# Designing an antibody Fv against the viral A-type inclusion protein of Leadbetterella byssophila

Target sequence: MKFLVWALSAFLFLSCASSNSETEELYNALVKGHDEVMPKSMAISSIRESMMKAVENAPEEKKNQALDISTRLLKAEDKMNTWMVEFGDAINGKEEDKLASYKKLHEEITQLKEDTETAIADAKALTAEFQ

Starting Fv, with VH and VL each numbered sequentially: VH: EVQLQESGPSLVKPSQTLSLTCSVTGDSITSQHWSWIRKFPGNKLEYMGYITNDGDTLYHPSLKSRISITRDTSKNQHYLQLSSVTTEDTATYYCANFQGDYWGEGTLVTVSA VL: DIVLTQSPATLSVTPGDSVSLSCRASQSIYSFLHWYQQKSHESPRLLIKYASSRVSGIPSRFSGSGSGTDFTLSINSVETEDFGMYFCQQIYNFPLTFGGGTKLEIK

A model of the two together, with the target as the first chain:
């Protein structure tokens, strides 16, 4: 009984300390995620335009492929804009809310990085077919 | 530690192309995004543009017709070219990483007849 | 383009004074603002990221605050090595832009 009570108390303190350290680690990961993805996201308009021009006279199948990639590029760009607003707001939010907000934002930027990079790579590959 | 160094001519004649090299040591240029920034007489800073780790570029709209940022990954260098220069392009030119943690020493380029 | 207006243009102080430098954006940039220091004959040095996050190695006398359109860099007890130019930069939207700077000089 005494050992179990002490073990529970130690677990609670470790959890609190881990929470504060985890919040700082998540913040640093969010900063890194923003700095990695934002310059790529800002280049999307140019990349999409080049792809759509490259397929202008391509077979219909390739034009349909370009439209699909274009939709993915536009969605990724919109998600990045939304994510940036949410990150900016979370930095100024209540301290008690930051861990949960940063966890959500971290999951989002991780997926957004992959979606952005994949859509860009697909656009470049399709563009290269017609150059 | 990451270090950046600009190099190139310090004097360029009007209508010529300004060409600068940024040499990067301590990291691969494919691991980060890289910026060119210039500082005019009177302490005005202008963000000229960047190149992503994948080689994509974005340029300040006022420079779009005259600017080119390129790279050579085998030399771990990136380059700025600014064509059709005028005396208004006289400035100190810096390369930096996109995050702004690392800057070159800067190089003064004077555009004069 | 997002315009950043820094004030005052020049701030004359004695070492030991505490000061505040203002940066105002022409539209909301949320927290996407950085602060740089540039001393004579040196390259810019990043002090504060994302309005309030002090960069590793920057003395604790530097702090940043604000969000939206109004931002402040505070220097608590200015030291002699702090004199020079201070610039804000927005990283919310392209083109990325700098403020006109504040010169911190010895009285």

All structures and effects on binding described here were computed, not measured.

## Step 1: VL S31L

The prediction for VL S31L was an improvement on the starting design. In CDR-L1, serine had hydrogen-bonded to target N92 and the backbone of G88, whereas leucine lay against target G88 and I91. Covering this nonpolar patch of helix was probably worth more than the two hydrogen bonds. The mutation was kept.

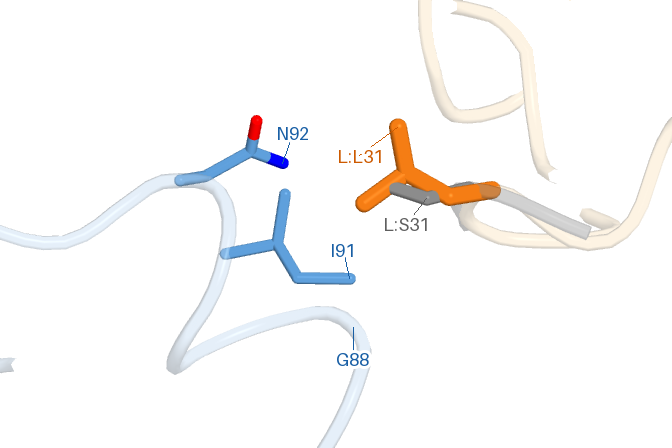
VL S31L beside target G88, I91 and N92, with the old side chain gray, the new one orange and the target's residues blue. Throughout, dashed lines are the polar contacts of just the one model drawn; the text follows the consensus of the predictions, so the two can differ.

## Step 2: VH N53D + VH F98W + VL Y92F

With VH N53D + VH F98W + VL Y92F, the modelled interface was likely better than that of the best design so far. In CDR-H2, VH D53 turned a hydrogen bond with target K40 into a salt bridge. In CDR-H3, the larger ring of VH W98 retained target M38 and P39 and also reached H34 and D35. VL F92 touched target M84, as tyrosine had. Charge pairing and broader packing may both have helped, but their shares could not be separated. All three mutations were carried forward.

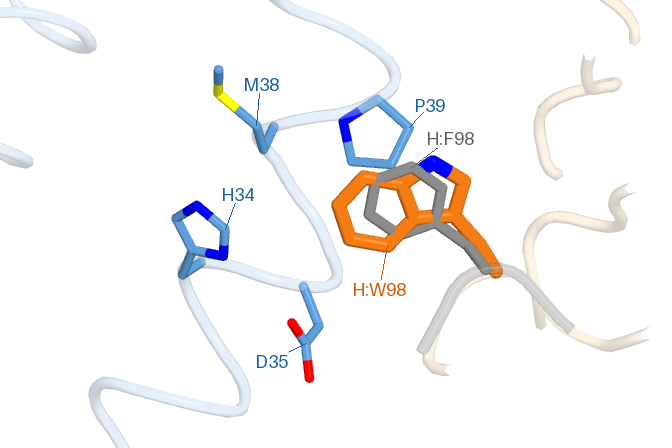
VH F98W with target H34, D35, M38 and P39.

## Step 3: VH D56Y + VL Y30S + VL F32D

With VH D56Y + VL Y30S + VL F32D, the Fv was predicted to grip the target less well. VH Y56 found contacts with target A43, S46 and I47 but gave up the salt bridge to K124, and nearby VH D54 lost its bonds to target K40 and K124. Removing the two VL rings largely uncovered target V85, H34 and M84. The new contacts apparently could not offset these losses, and the set was discarded.

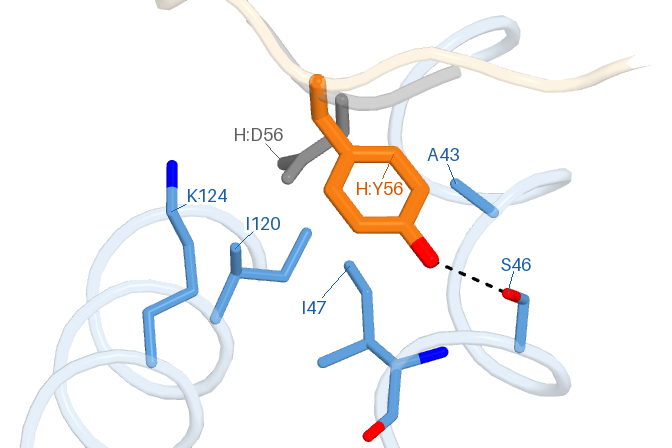
VH D56Y among target A43, S46, I47, I120 and K124.

## Step 4: VH L58I + VL Y30F + VL F32M

Applied to the best design so far, VH L58I + VL Y30F + VL F32M disfavored binding in the model. VH I58 shifted from target M42 to A43, and VH T52 lost contact with target P39. VL F30 still covered target V85, while VL M32 kept target M84 but not H34. Even these swaps among largely nonpolar residues seemed to disturb the fit. None was retained.

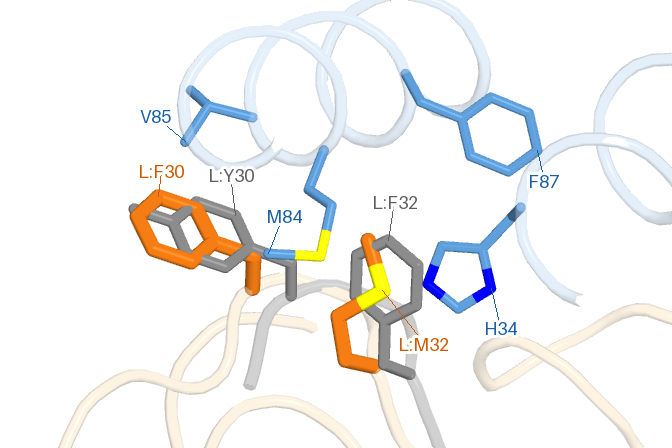
VL F32M and VL Y30F near target H34, M84, V85 and F87.

## Step 5: VH D53F + VL N93W + VL F94L

Introducing VH D53F + VL N93W + VL F94L gave much looser predicted binding. Phenylalanine at VH 53 could not form the salt bridge to target K40. VH D56 paired with that lysine but left target I47, and VH D54 lost its backbone hydrogen bond to target K124. In CDR-L3, VL W93 only grazed the target, and VL L94 stayed on target M42. Disruption of the charged CDR-H2 contacts was a plausible cause, though not isolated. The set was dropped.

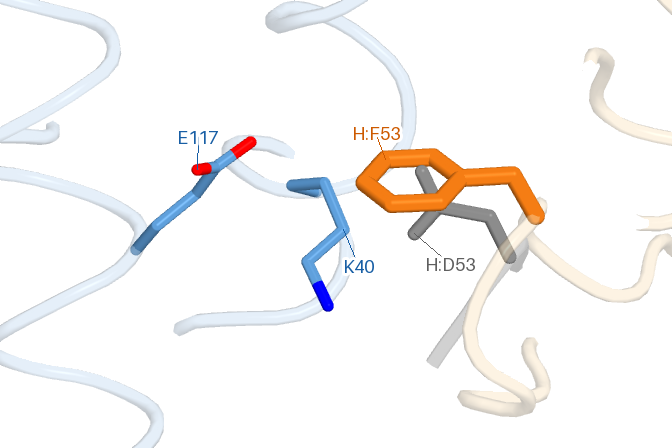
VH D53F with target K40 and E117.

## Step 6: VH Y50F + VH D53F + VL Y50S

The computed result for VH Y50F + VH D53F + VL Y50S was a large setback, and the set was rejected. The complex could not be modelled reliably, so only the former contacts offered clues. VH Y50 had hydrogen-bonded to the backbone of target P39, VH D53 had paired with target K40, and VL Y50 had contacted target V31, H34 and D35. Removing three polar anchors together was probably too much.

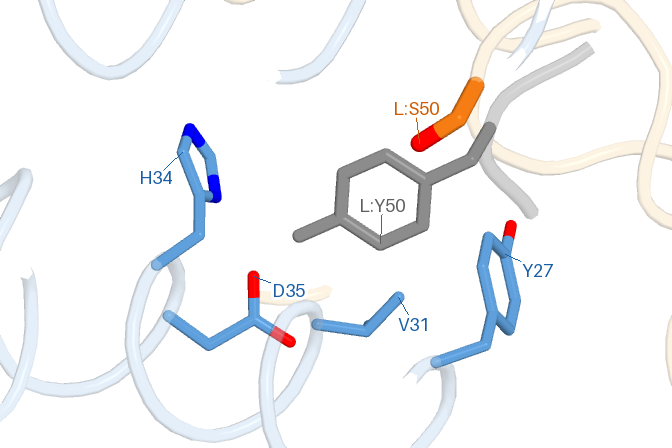
VL Y50S with target Y27, V31, H34 and D35.

## Step 7: VL F94M

The predicted interface with VL F94M was likely worse than that of the best design so far. Both side chains rested on target M42, and VL S67 even gained a hydrogen bond to target N92, so the contacts did not explain the decline. A rigid ring may suit this spot better than a flexible chain. Phenylalanine stayed.

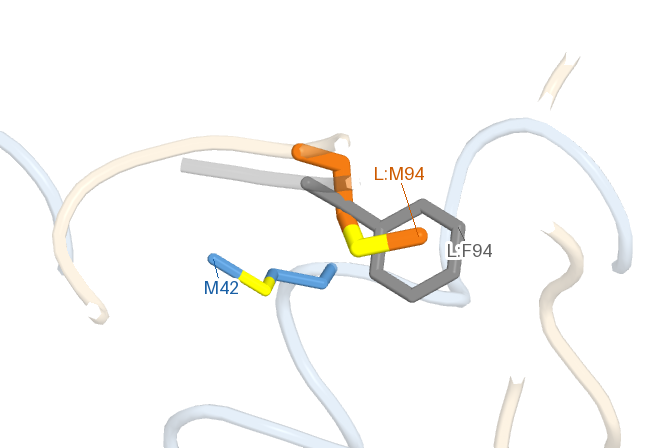
VL F94M beside target M42.

## Step 8: VH H33Y + VH T52Q + VH Q99R

With VH H33Y + VH T52Q + VH Q99R, the Fv's modelled grip was far weaker. VH Y33 kept the hydrogen bond to the backbone of target E36 but lost K40, VH Q52 moved from target P39 to K40, and VH R99 gained a salt bridge to target D35. Meanwhile, VH D54 lost its bonds to target K40 and K124, and VH D56 left target I47. The three larger side chains may have displaced CDR-H2, at a cost the new charge pair did not repay. They were not kept.

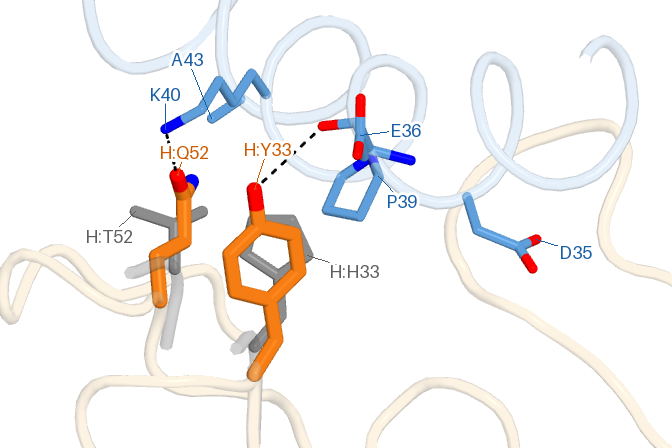
VH H33Y and VH T52Q near target D35, E36, P39, K40 and A43.

## Step 9: VH D56E + VL Y30F + VL F92R

VH D56E + VL Y30F + VL F92R was predicted to be binding-neutral. VH E56 preserved the salt bridge to target K124 and the contact with I47. VL F30 still lay on target V85, and VL R92 kept target M84 while hydrogen-bonding to N81. Each replacement could apparently do its predecessor's job. The best design so far was unchanged.

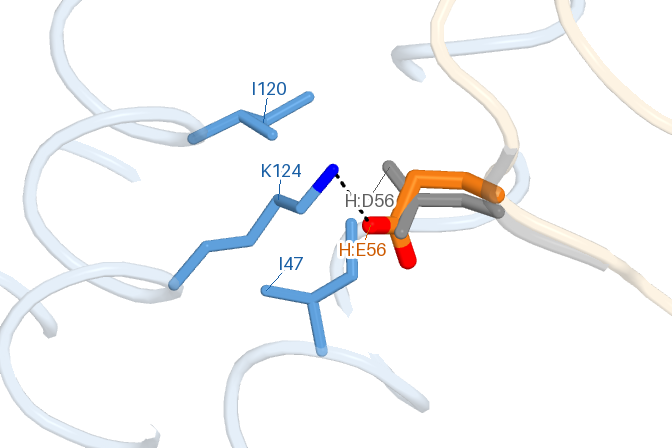
VH D56E with target I47, I120 and K124.

## Step 10: VL F92W

On introducing VL F92W, predicted binding held steady. The larger ring rested on target M84 without finding another partner. Tyrosine, phenylalanine, arginine and tryptophan had all made this contact, suggesting a tolerant position. VL F92 remained.

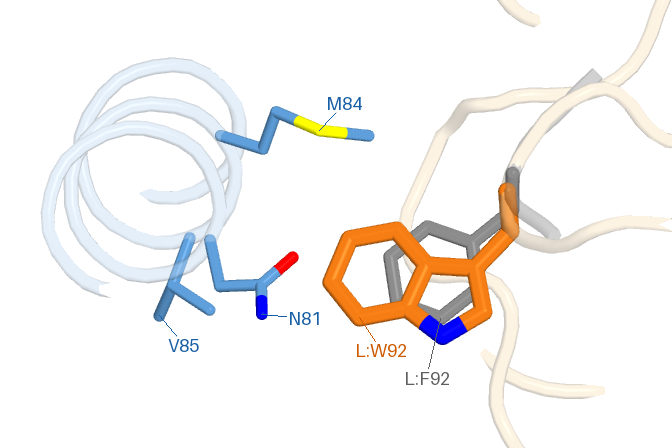
VL F92W near target N81, M84 and V85.

## Step 11: VL F32S

The prediction for VL F32S was a neutral change. Phenylalanine had lain against target H34 and M84, whereas serine only brushed M84. The ring therefore seemed to contribute less than its contacts implied. With no gain, the mutation was not adopted.

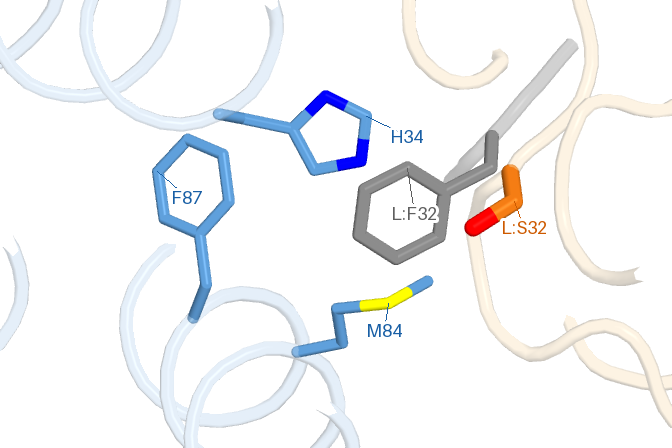
VL F32S with target H34, M84 and F87.

## Step 12: VL F32V

With VL F32V, the computed interface was likely worse than that of the best design so far. Like serine, valine hardly reached target M84, but this time neighboring VL L31 also lost target I91. Since serine had been tolerated, losing the ring could not be the whole explanation. The branched valine may have shifted CDR-L1. It was rejected.

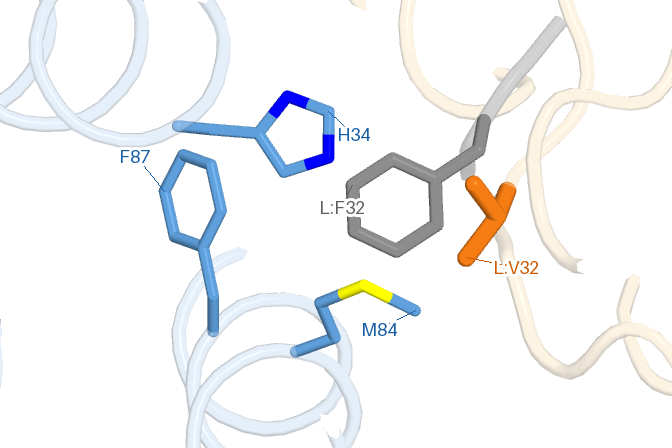
VL F32V with target H34, M84 and F87.

## Step 13: VH W98F + VH Q99S + VL L31S

With VH W98F + VH Q99S + VL L31S, the Fv was expected to grip the target about as well as before. Two of these mutations restored starting residues. VH F98 touched only target P39 and M42, and VL S31 regained its hydrogen bonds to target G88 and N92. VH S99 added a hydrogen bond to target D35, while VL Y50 took over target I91. These gains may have balanced the lost packing, so neither VH W98 nor VL L31 appeared indispensable. Both nevertheless stayed, as did VH Q99.

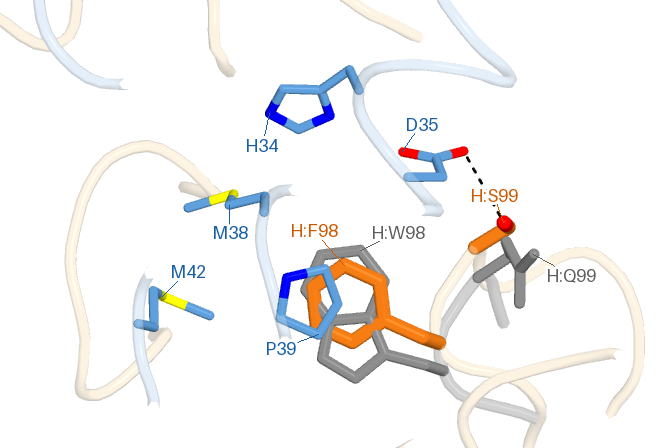
VH W98F and VH Q99S near target H34, D35, M38, P39 and M42.

## Step 14: VH H33F + VH Y50V + VL Y50L

In the model, VH H33F + VH Y50V + VL Y50L strongly disfavored binding, and no trustworthy binding arrangement emerged. The original residues had hydrogen-bonded, respectively, to the backbone of target E36, the backbone of P39, and H34 and D35. Their nonpolar replacements could supply none of these bonds, which probably mattered, although the individual costs were unknown. The set was discarded.

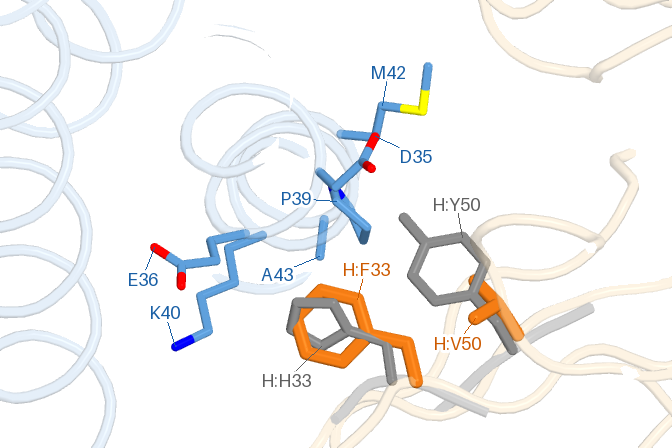
VH H33F and VH Y50V near target D35, E36, P39, K40, M42 and A43.

## Step 15: VH L58A

Introducing VH L58A gave tighter predicted binding. Alanine kept little of leucine's contact with target M42, but VH Y50 now lay against M42 and hydrogen-bonded to the backbone of target A43. Framework residue VH K64 also gained a salt bridge to target E49. Trimming the side chain probably let its neighbors settle closer to the helix. The mutation was carried forward.

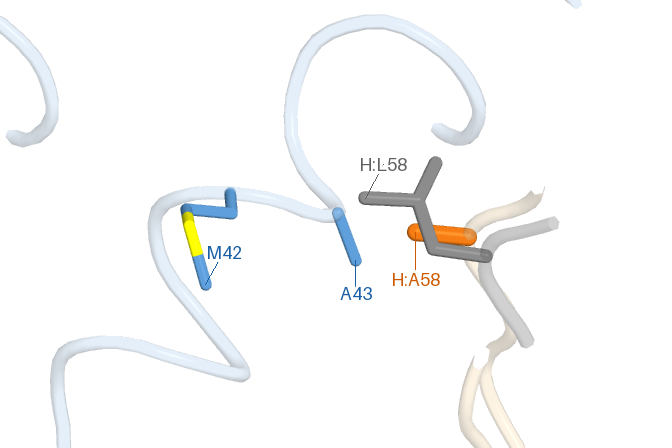
VH L58A beside target M42 and A43.

## Step 16: VL Y50G

The computed outcome of VL Y50G was a large setback. In CDR-L2, tyrosine had covered target V31 and H34 and hydrogen-bonded to H34 and D35, whereas glycine only skimmed target Y27. VH Y50 and VH W98 also lost target M42, and VL F32 lost target F87. This single mutation suggested that the tyrosine helped seat both chains, so VL Y50 was retained.

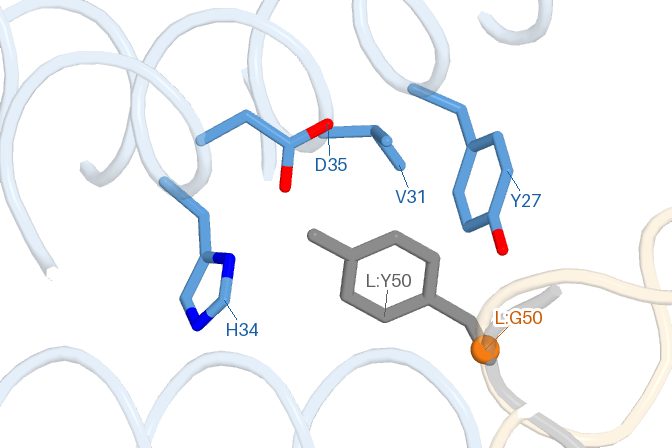
VL Y50G with target Y27, V31, H34 and D35.

## The final design

The best design came from step 15 and carried VH N53D + VH L58A + VH F98W + VL S31L + VL Y92F. It was predicted to bind far better than the starting Fv, with a confidently modelled interface.

Final sequence: VH: EVQLQESGPSLVKPSQTLSLTCSVTGDSITSQHWSWIRKFPGNKLEYMGYITDDGDTAYHPSLKSRISITRDTSKNQHYLQLSSVTTEDTATYYCANWQGDYWGEGTLVTVSA VL: DIVLTQSPATLSVTPGDSVSLSCRASQSIYLFLHWYQQKSHESPRLLIKYASSRVSGIPSRFSGSGSGTDFTLSINSVETEDFGMYFCQQIFNFPLTFGGGTKLEIK

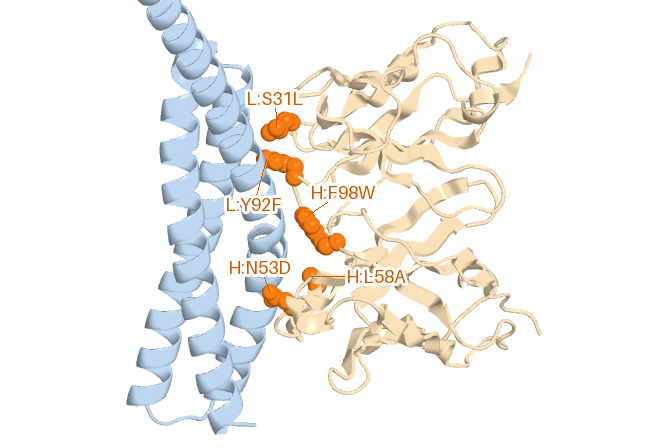
The final complex, with the target pale blue, the Fv pale orange and side chains that differ from the start as orange spheres.

## What the target wants from a binder

The predictions favored tyrosine at VL 50, offering a ring and a hydroxyl to target V31, H34 and D35. This was the clearest single requirement. They also favored hydrogen-bonding rings at VH 33 and VH 50, facing the target backbone from E36 to A43, and acidic residues at VH 53, 54 and 56, facing target K40 and K124. That evidence came from combined mutations.

Around target M38, P39 and M42, the preferred arrangement was aromatic residues at VH 98 and VL 94 with a small one at VH 58. Leucine at VL 31 suited target I91, though serine served in another combination. VL 92 tolerated varied large side chains.

The predictions argued against stripping the polar anchors, enlarging VH 33, 52 and 99 together, and placing valine at VL 32 or methionine at VL 94. An extra hydrogen bond or salt bridge did not by itself ensure better predicted binding.